# Side-chain swaps in a nanobody modelled against a Bernardetia sorting domain-containing protein

The starting design was a 113-residue nanobody (VHH) placed against a secretion system C-terminal sorting domain-containing protein from Bernardetia. None of these binders was made or assayed, so every structure and binding effect is a computed prediction.

Target sequence: MNISKLIFALIFTLGFTFNSFATNVNTIKDVNEFTTTFSTKINNQATANIQNNQGTVIVTLTNEQGNILQERTITSENIKYTISLESLPKGTYFLQVRGEEKSSYETYYVN

Starting nanobody: QVQLQESGGGLVQAGGSLRLSCAASGNVSSIHWMGWYRQAPGKEREFVAAILTPELISYADSVKGRFTISRDNAKNTVYLQMNSLKPEDTAVYYCASDFRRYWGQGTQVTVSS

Structure prediction before any mutation:
């Protein structure tokens, strides 16, 4: 009697927890938790180091006006994406990495 | 997803002033760059002003000294103060965010001579 009630309660609890865990896992799997780190400008180059990419991210180089100068779609799980700034006019530029839920950017100055 | 809504457009006499607002909603924590573009009848959409930080502001040459862009991060709203308006400033003004990924519907500004 008591053991049967304990087993039933344990199975019910595990089933509820498993169902809730499965729902959370599916939600987490749909969210791309990639990370990005940016280099300082070295040799007139800008680098975005993208890691743990589980989907599609877009790397974009823009000027101050928001004009897209270069754009690349990234599906690799890990990549270092490097752009040369050597031929660009003097000014401020932004290197952005964008996923569905989040984005980050770094500012680069060309003298 | 981000939604942008412009307001503050209207009819004004040359030499007058207007203040445009652009309120952002949705996933606003990822918004950094915001800007204004305009399109006059028969012309391509052209850059007006953009702000990334209070220290990183850019203006088109045609509006420099007359227009001021500013931002209220608490309200997720960017403003365009337009002074000394001219008939050639007549256009639909569009707010943009996320380096032109998102656009508002536009607000009409008409400057009569």
């Amino acid at each position: 009697m008591n053991i049967s009630k304990l087993i039933f309660a344990l199975i019910f609890t595990l089933g509820f927890t498993f169902n809730s865990f499965a729902t959370n896992v599916n939600t987490i799997k749909d969210v791309n938790e990639f990370t990005t780190t940016f280099s300082t400008k070295i040799n007139n180059q800008a680098t975005a180091n993208i890691q743990n990419n589980q989907g599609t991210v877009i790397v974009t180089l823009t000027n101050e006006q928001g004009n897209i100068l270069q754009e690349r779609t990234i599906t690799s799980e890990n990549i270092k994406y490097t752009i040369s700034l050597e031929s660009l006019p003097k000014g401020t530029y932004f290197l952005q990495v964008r996923g569905e839920e989040k984005s980050s950017y770094e500012t680069y100055y060309v003298n | 997803q981000v939604q942008l809504q412009e307001s503050g457009g209207g009819l004004v006499q040359a030499g007058g002033s207007l203040r445009l607002s652009c309120a952002a909603s949705g996933n606003v924590s990822s918004i950094h760059w915001m800007g204004w573009y305009r399109q006059a009848p028969g012309k391509e959409r052209e850059f007006v002003a953009a702000i990334l930080t209070p220290e990183l502001i850019s203006y088109a040459d045609s509006v420099k000294g007359r227009f001021t862009i500013s931002r209220d991060n608490a309200k997720n709203t960017v403003y365009l103060q337009m002074n000394s308006l001219k008939p050639e400033d007549t256009a639909v003004y569009y707010c943009a965010s996320d380096f032109r990924r998102y656009w508002g519907q536009g607000t009409q500004v008409t400057v009569s001579s």

Numbering is sequential along each chain, with no antibody scheme applied.

The nanobody sat across several target strands and the loop from E64 to N67. In CDR1, S30 hydrogen-bonded to target S103, H32 lay against target Y105, and W33 met the loop alongside framework Y37 and F47. In CDR2, L52 touched target F94 and Y105, and S58 touched target E64. In CDR3, D98 bonded to target Q96, F99 rested on target T62, G66, F94 and Q96, R100 reached target N67, and R101 lay beside target R98.

Each variant was compared with the baseline, the best design up to that point. Swaps always refer to the binder.

## D98Y

D98Y, in CDR3, was predicted to weaken binding greatly. The aspartate had hydrogen-bonded to target Q96, whereas the tyrosine variant could not be placed reliably. A bulky, neutral ring may be a poor substitute for a small acid near target R98.

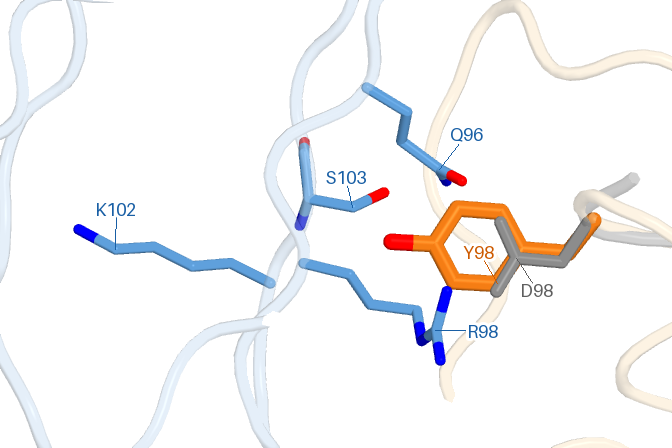
D98Y laid onto the earlier pose, with the old side chain in gray, the new one in orange and target Q96, R98, K102 and S103 in blue. Throughout, dashed lines are the polar contacts of just the one model drawn; only those that persist from model to model count as bonds in the text.

## D98N

D98N was also far inferior by the score, and gave no dependable pose. Asparagine has nearly the shape of aspartate and can still form hydrogen bonds, which suggests that the negative charge mattered.

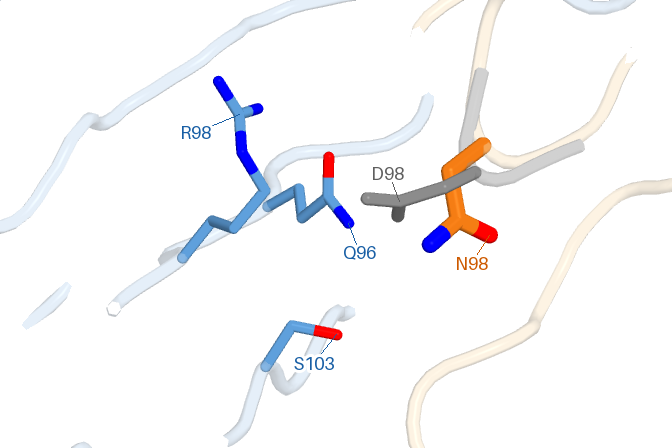
D98N laid onto the earlier pose, with target Q96, R98 and S103.

## H32V

The CDR1 swap H32V left predicted binding about the same. Valine lay against target Y105 as histidine had, so the ring seemed dispensable. The baseline stood.

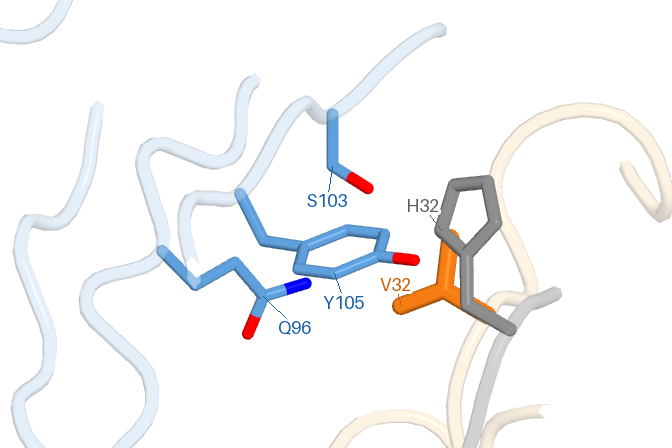
H32V with target Q96, S103 and Y105.

## L56R

L56R, in CDR2, was expected to reduce affinity. Leucine had only grazed target T92, T107 and Y109, and the arginine variant's pose was uncertain. A long, charged side chain may not suit this uncharged patch.

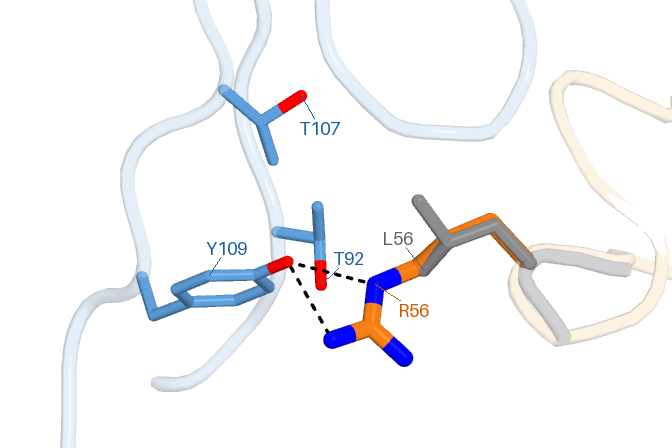
L56R with target T92, T107 and Y109.

## R100Q

In CDR3, R100Q was predicted to boost binding. Glutamine kept the contact with target G66 and the hydrogen bond to N67, and added bonds to the backbone of target Q65 and G66. Its amide, both donor and acceptor, probably suited the exposed loop backbone. This variant became the baseline.

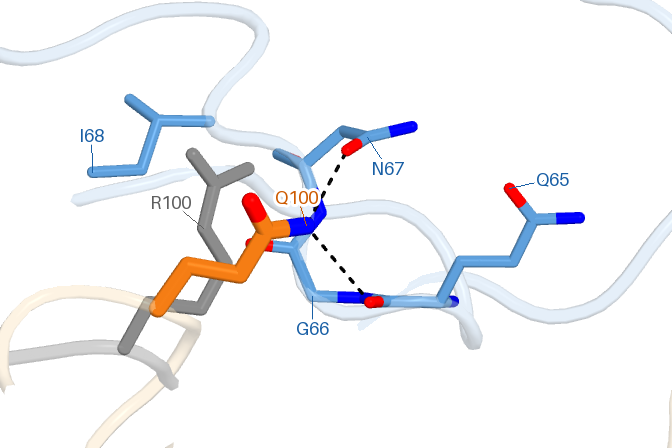
R100Q with target Q65, G66, N67 and I68.

## H32D and L52T

Together, H32D in CDR1 and L52T in CDR2 were expected to enhance affinity substantially. Histidine, by then bonded to target S103, gave way to an aspartate that both touched and hydrogen-bonded to target Y105. The smaller threonine kept contact with target F94 but left Y105. Elsewhere, binder N27 gained a bond to the target E101 backbone, and binder S29 gained bonds to target S103. CDR1 appeared to be better seated, although neither swap can be credited alone. Both were carried forward.

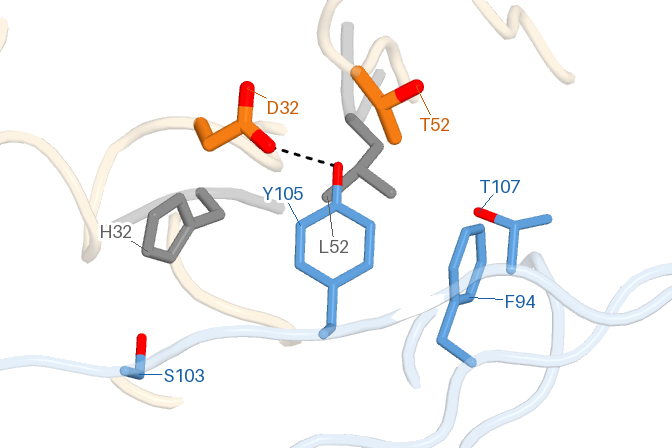
H32D and L52T with target F94, S103, Y105 and T107.

## D98E

D98E was inferior by the score. Glutamate retained the aspartate's hydrogen bonds to target Q96, S103 and R98, and binder W33 gained one to the target E64 backbone. However, binder S29 lost its bonds to target S103. The longer acid may have nudged CDR1 out of position.

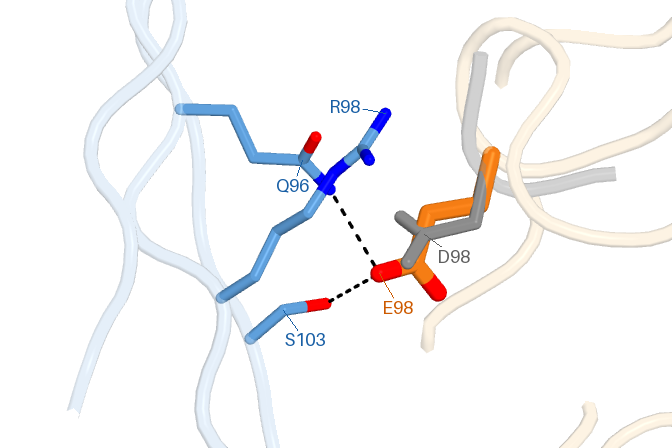
D98E with target Q96, R98 and S103.

## S29T and L56P

Pairing S29T in CDR1 with L56P in CDR2 was predicted to diminish binding. Threonine left target S103 for E101 and K102, while proline touched target F94 as leucine by then did. Binder D32 lost its bond to target Y105, and the CDR3 backbone lost its bonds to target R98. Either added branching or a stiffer backbone could have been responsible.

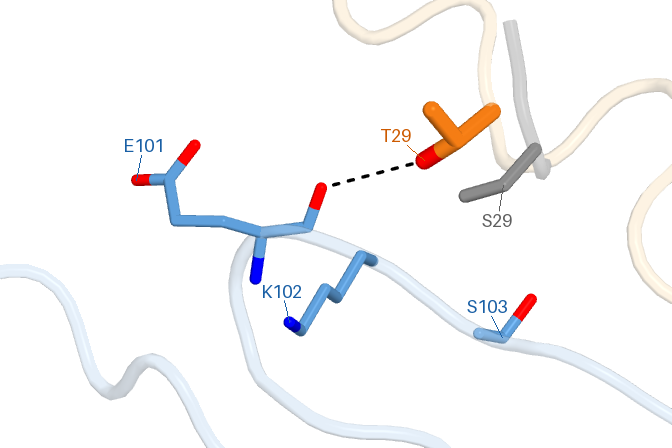
S29T with target E101, K102 and S103.

## S58Y and Q100S

S58Y in CDR2, combined with Q100S in CDR3, was predicted to weaken binding sharply. Tyrosine spread over target E64, T92 and F94, where serine had only brushed E64. The short serine at 100 bonded to the target G66 backbone but no longer to Q65 or N67. Binder T53 gained a bond to target Y105, while binder S29 and D32 lost their bonds. The added aromatic contact apparently did not offset these losses.

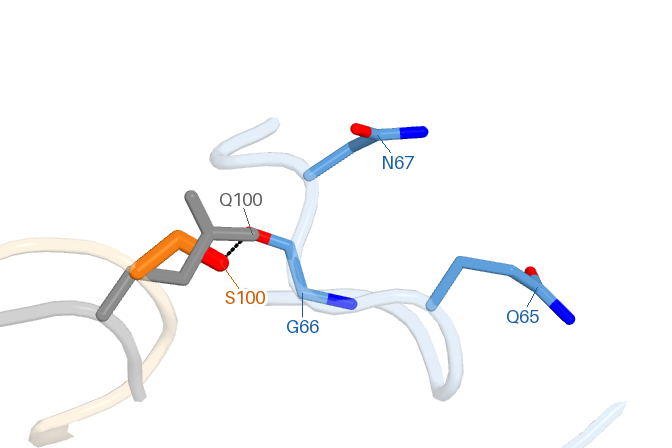
Q100S with target Q65, G66 and N67.

## S30K and D98S

The variant with S30K in CDR1 and D98S was far inferior by the score. Lysine reached target E100, E101 and K102, beyond the original serine's faint contact with S103. Serine at 98 gave up the aspartate's hydrogen bonds and only skimmed target Q96, and binder N27 and S29 lost their bonds too. This fitted a need for the acid, although the lysine may have contributed.

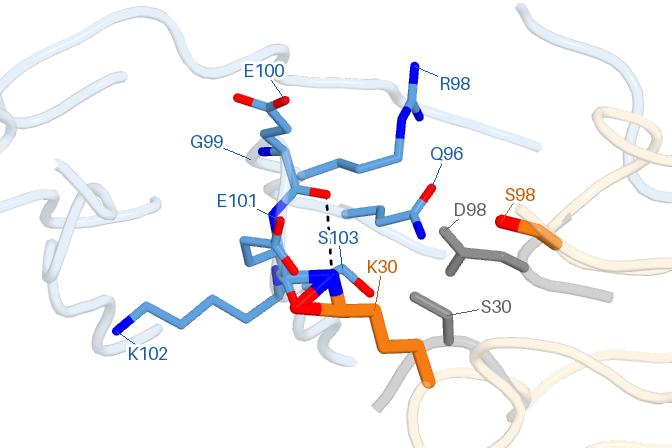
S30K and D98S with target Q96, R98 and G99 through S103.

## R101W

A large reduction in affinity was expected for R101W, in CDR3. Arginine had lain against target R98, despite their like charges, and bonded to the target G99 backbone. Tryptophan still touched R98 but also met target S4, K5 and I58, outside the previous site. Binder D98 gained a salt bridge to target R98, while binder N27 and S29 lost their bonds. Any relief of repulsion seemed outweighed by the rearranged interface.

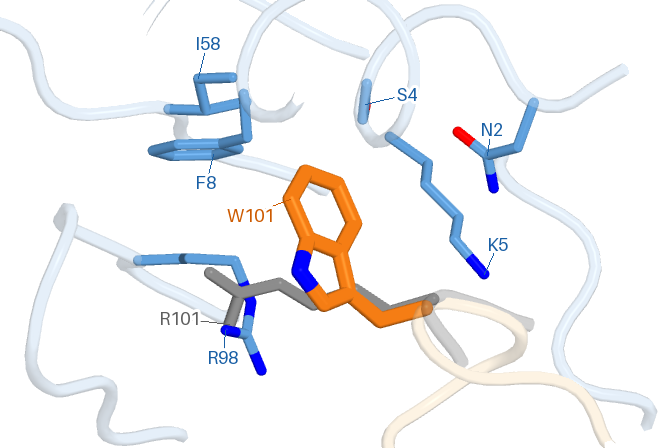
R101W, with the old binder laid onto the new pose, near target S4, K5, I58 and R98.

## F99V

F99V, in CDR3, was predicted to diminish binding severely. Phenylalanine had spanned target T62, G66, F94, Q96 and Y105, and with valine no trustworthy pose emerged. The small, branched side chain probably could not fill this space.

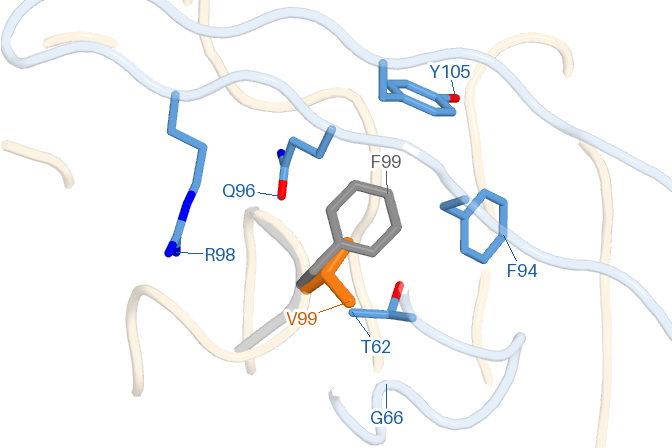
F99V with target T62, G66, F94, Q96, R98 and Y105.

## F99L

F99L was expected to reduce affinity. Leucine preserved most of the ring's contacts but fell short of target Y105, and binder S29 lost a backbone bond to target S103. The penalty was milder than with valine, consistent with a site that favors a large hydrophobic group.

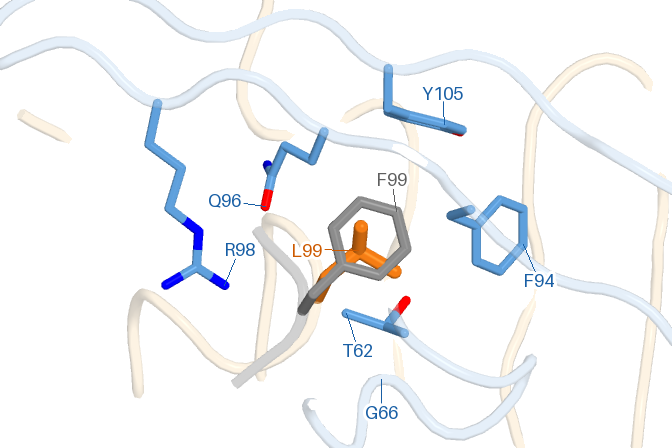
F99L with target T62, G66, F94, Q96, R98 and Y105.

## P54S

The CDR2 swap P54S was predicted to strengthen binding. Neither residue touched the target consistently. Binder S29 traded a hydrogen bond for close contact with target S103, binder T52 left target F94, and binder F99 lost its backbone bond to target R98. These contacts did not explain the gain, though removing proline may have relaxed the loop. The variant became the baseline.

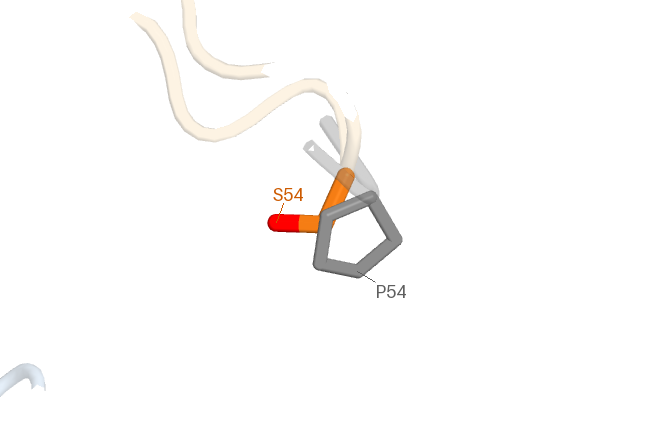
P54S, with no target residue close enough to be drawn.

## D98R

By the score, D98R was far inferior. Aspartate had bonded to target Q96 and S103, and the arginine variant could not be positioned with confidence. Reversing the charge near target R98 plausibly turned attraction into repulsion.

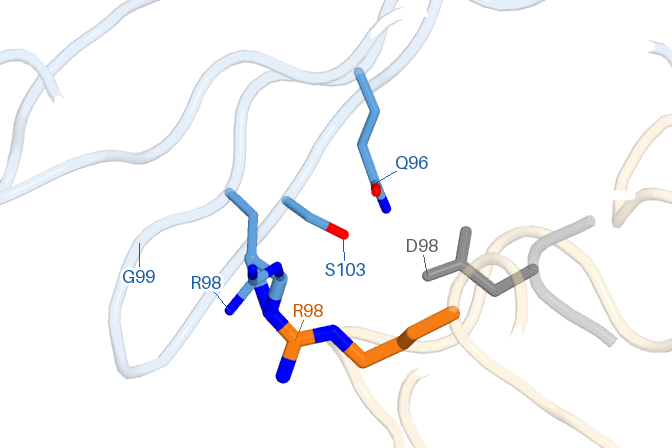
D98R with target Q96, R98, G99 and S103.

## D32L and W33Y

D32L and W33Y, both in CDR1, were together predicted to weaken binding. Leucine lay along target S103, S104 and Y105 but could not hydrogen-bond to Y105. Tyrosine kept tryptophan's contacts with target G66 and F94 and bonded to the backbone from E64 to G66. Binder S54 gained a bond to target Y105 and binder T52 returned to target F94, but binder N27 switched to target E100 and binder S29 left target S103. The new bonds apparently did not compensate for the shifted CDR1.

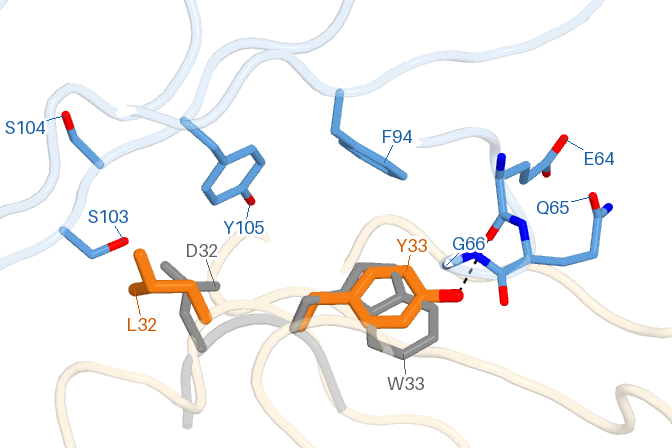
D32L and W33Y, with the old binder laid onto the new pose, near target E64 to G66, F94 and S103 to Y105.

## W33R and S58N

W33R with S58N was expected to reduce affinity greatly. Arginine bonded to the target E64 backbone and touched F94, but lacked tryptophan's contacts with Q65 and G66. Asparagine met target E64 as serine had. Binder N27 and S29 lost their contacts. Loss of the broad ring is a plausible cause, though it was not tested alone.

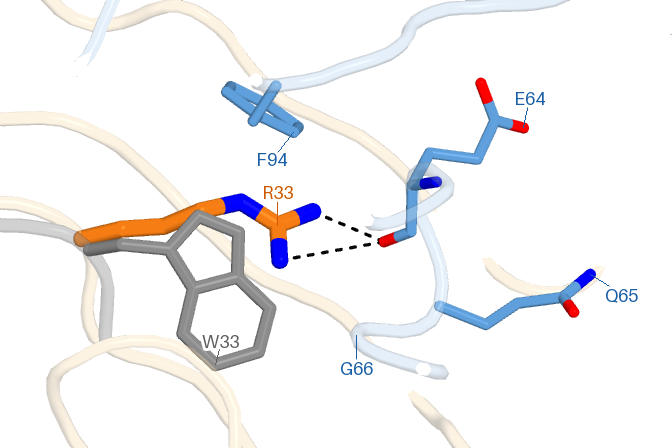
W33R with target E64, Q65, G66 and F94.

## W33M and L56I

Combining W33M with L56I was predicted to diminish binding markedly. Methionine retained only target F94, while isoleucine added target T107 to leucine's contact with F94. CDR1 rearranged, with binder S29, S30 and D32 meeting target E101, R98 and Q96 respectively, and the earlier N27 and S29 contacts vanishing. Both nonaromatic replacements at 33 fared worse than tyrosine, hinting that a ring mattered, but each came with another swap.

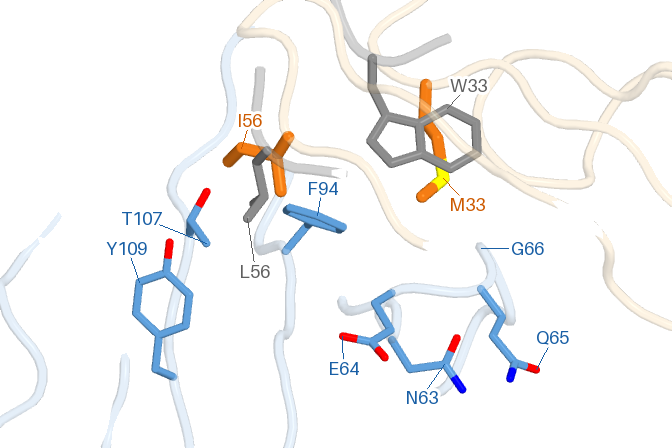
W33M and L56I with target N63 to G66, F94, T107 and Y109.

## S30P

S30P, in CDR1, was far inferior by the score. Serine had made only marginal contact with target S103, and proline made no lasting contact. Neighboring binder N27 and S29 nevertheless lost their hold on target E101 and S103. Proline restricts the backbone and has no amide hydrogen, so it may have distorted the loop.

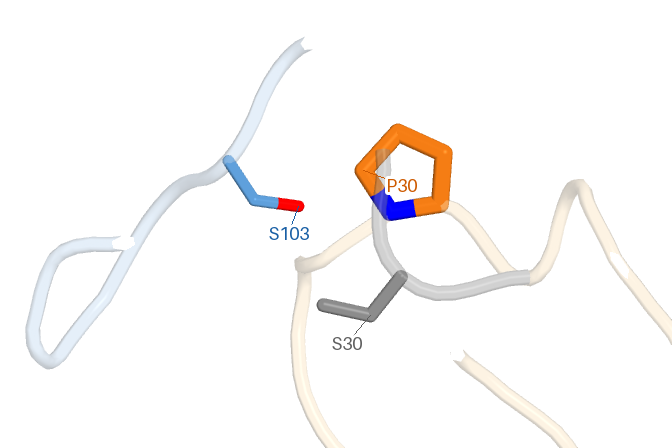
S30P with target S103.

## The final design and what the target favors

The best design overall carried H32D, L52T, P54S and R100Q. It was far superior to the start by the score, and its interface was predicted with confidence.

Final nanobody: QVQLQESGGGLVQAGGSLRLSCAASGNVSSIDWMGWYRQAPGKEREFVAAITTSELISYADSVKGRFTISRDNAKNTVYLQMNSLKPEDTAVYYCASDFQRYWGQGTQVTVSS

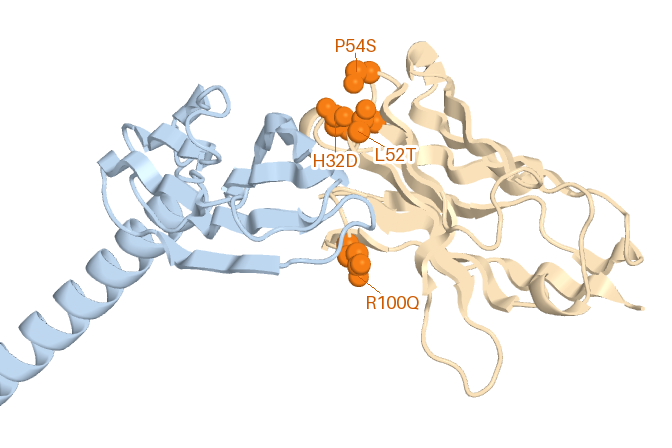
The final complex, with the target in pale blue, the binder in pale orange and side chains that differ from the start as orange spheres.

The predictions favor a CDR3 with aspartate at 98 bonding to target Q96 and S103, and phenylalanine at 99 spanning the surface around target F94. They prefer glutamine to arginine at 100, against target G66 and N67, and arginine to tryptophan at 101, despite the nearby target R98.

Around target E64 to G66, they favor retaining binder W33, flanked by Y37, F47 and S58. In CDR1 they favor small polar residues, with N27, S29 and D32 bonding to target E101, S103 and Y105 respectively, although D32 was only introduced together with T52. In CDR2 they favor serine over proline at 54 and support keeping L56 against target F94.

They argue against neutralizing, reversing or lengthening the acid at 98, shrinking the ring at 99, and placing proline at 30 or arginine at 56. New contacts alone were a poor guide, since variants that gained them while pulling binder S29 off target S103 were predicted to bind more weakly.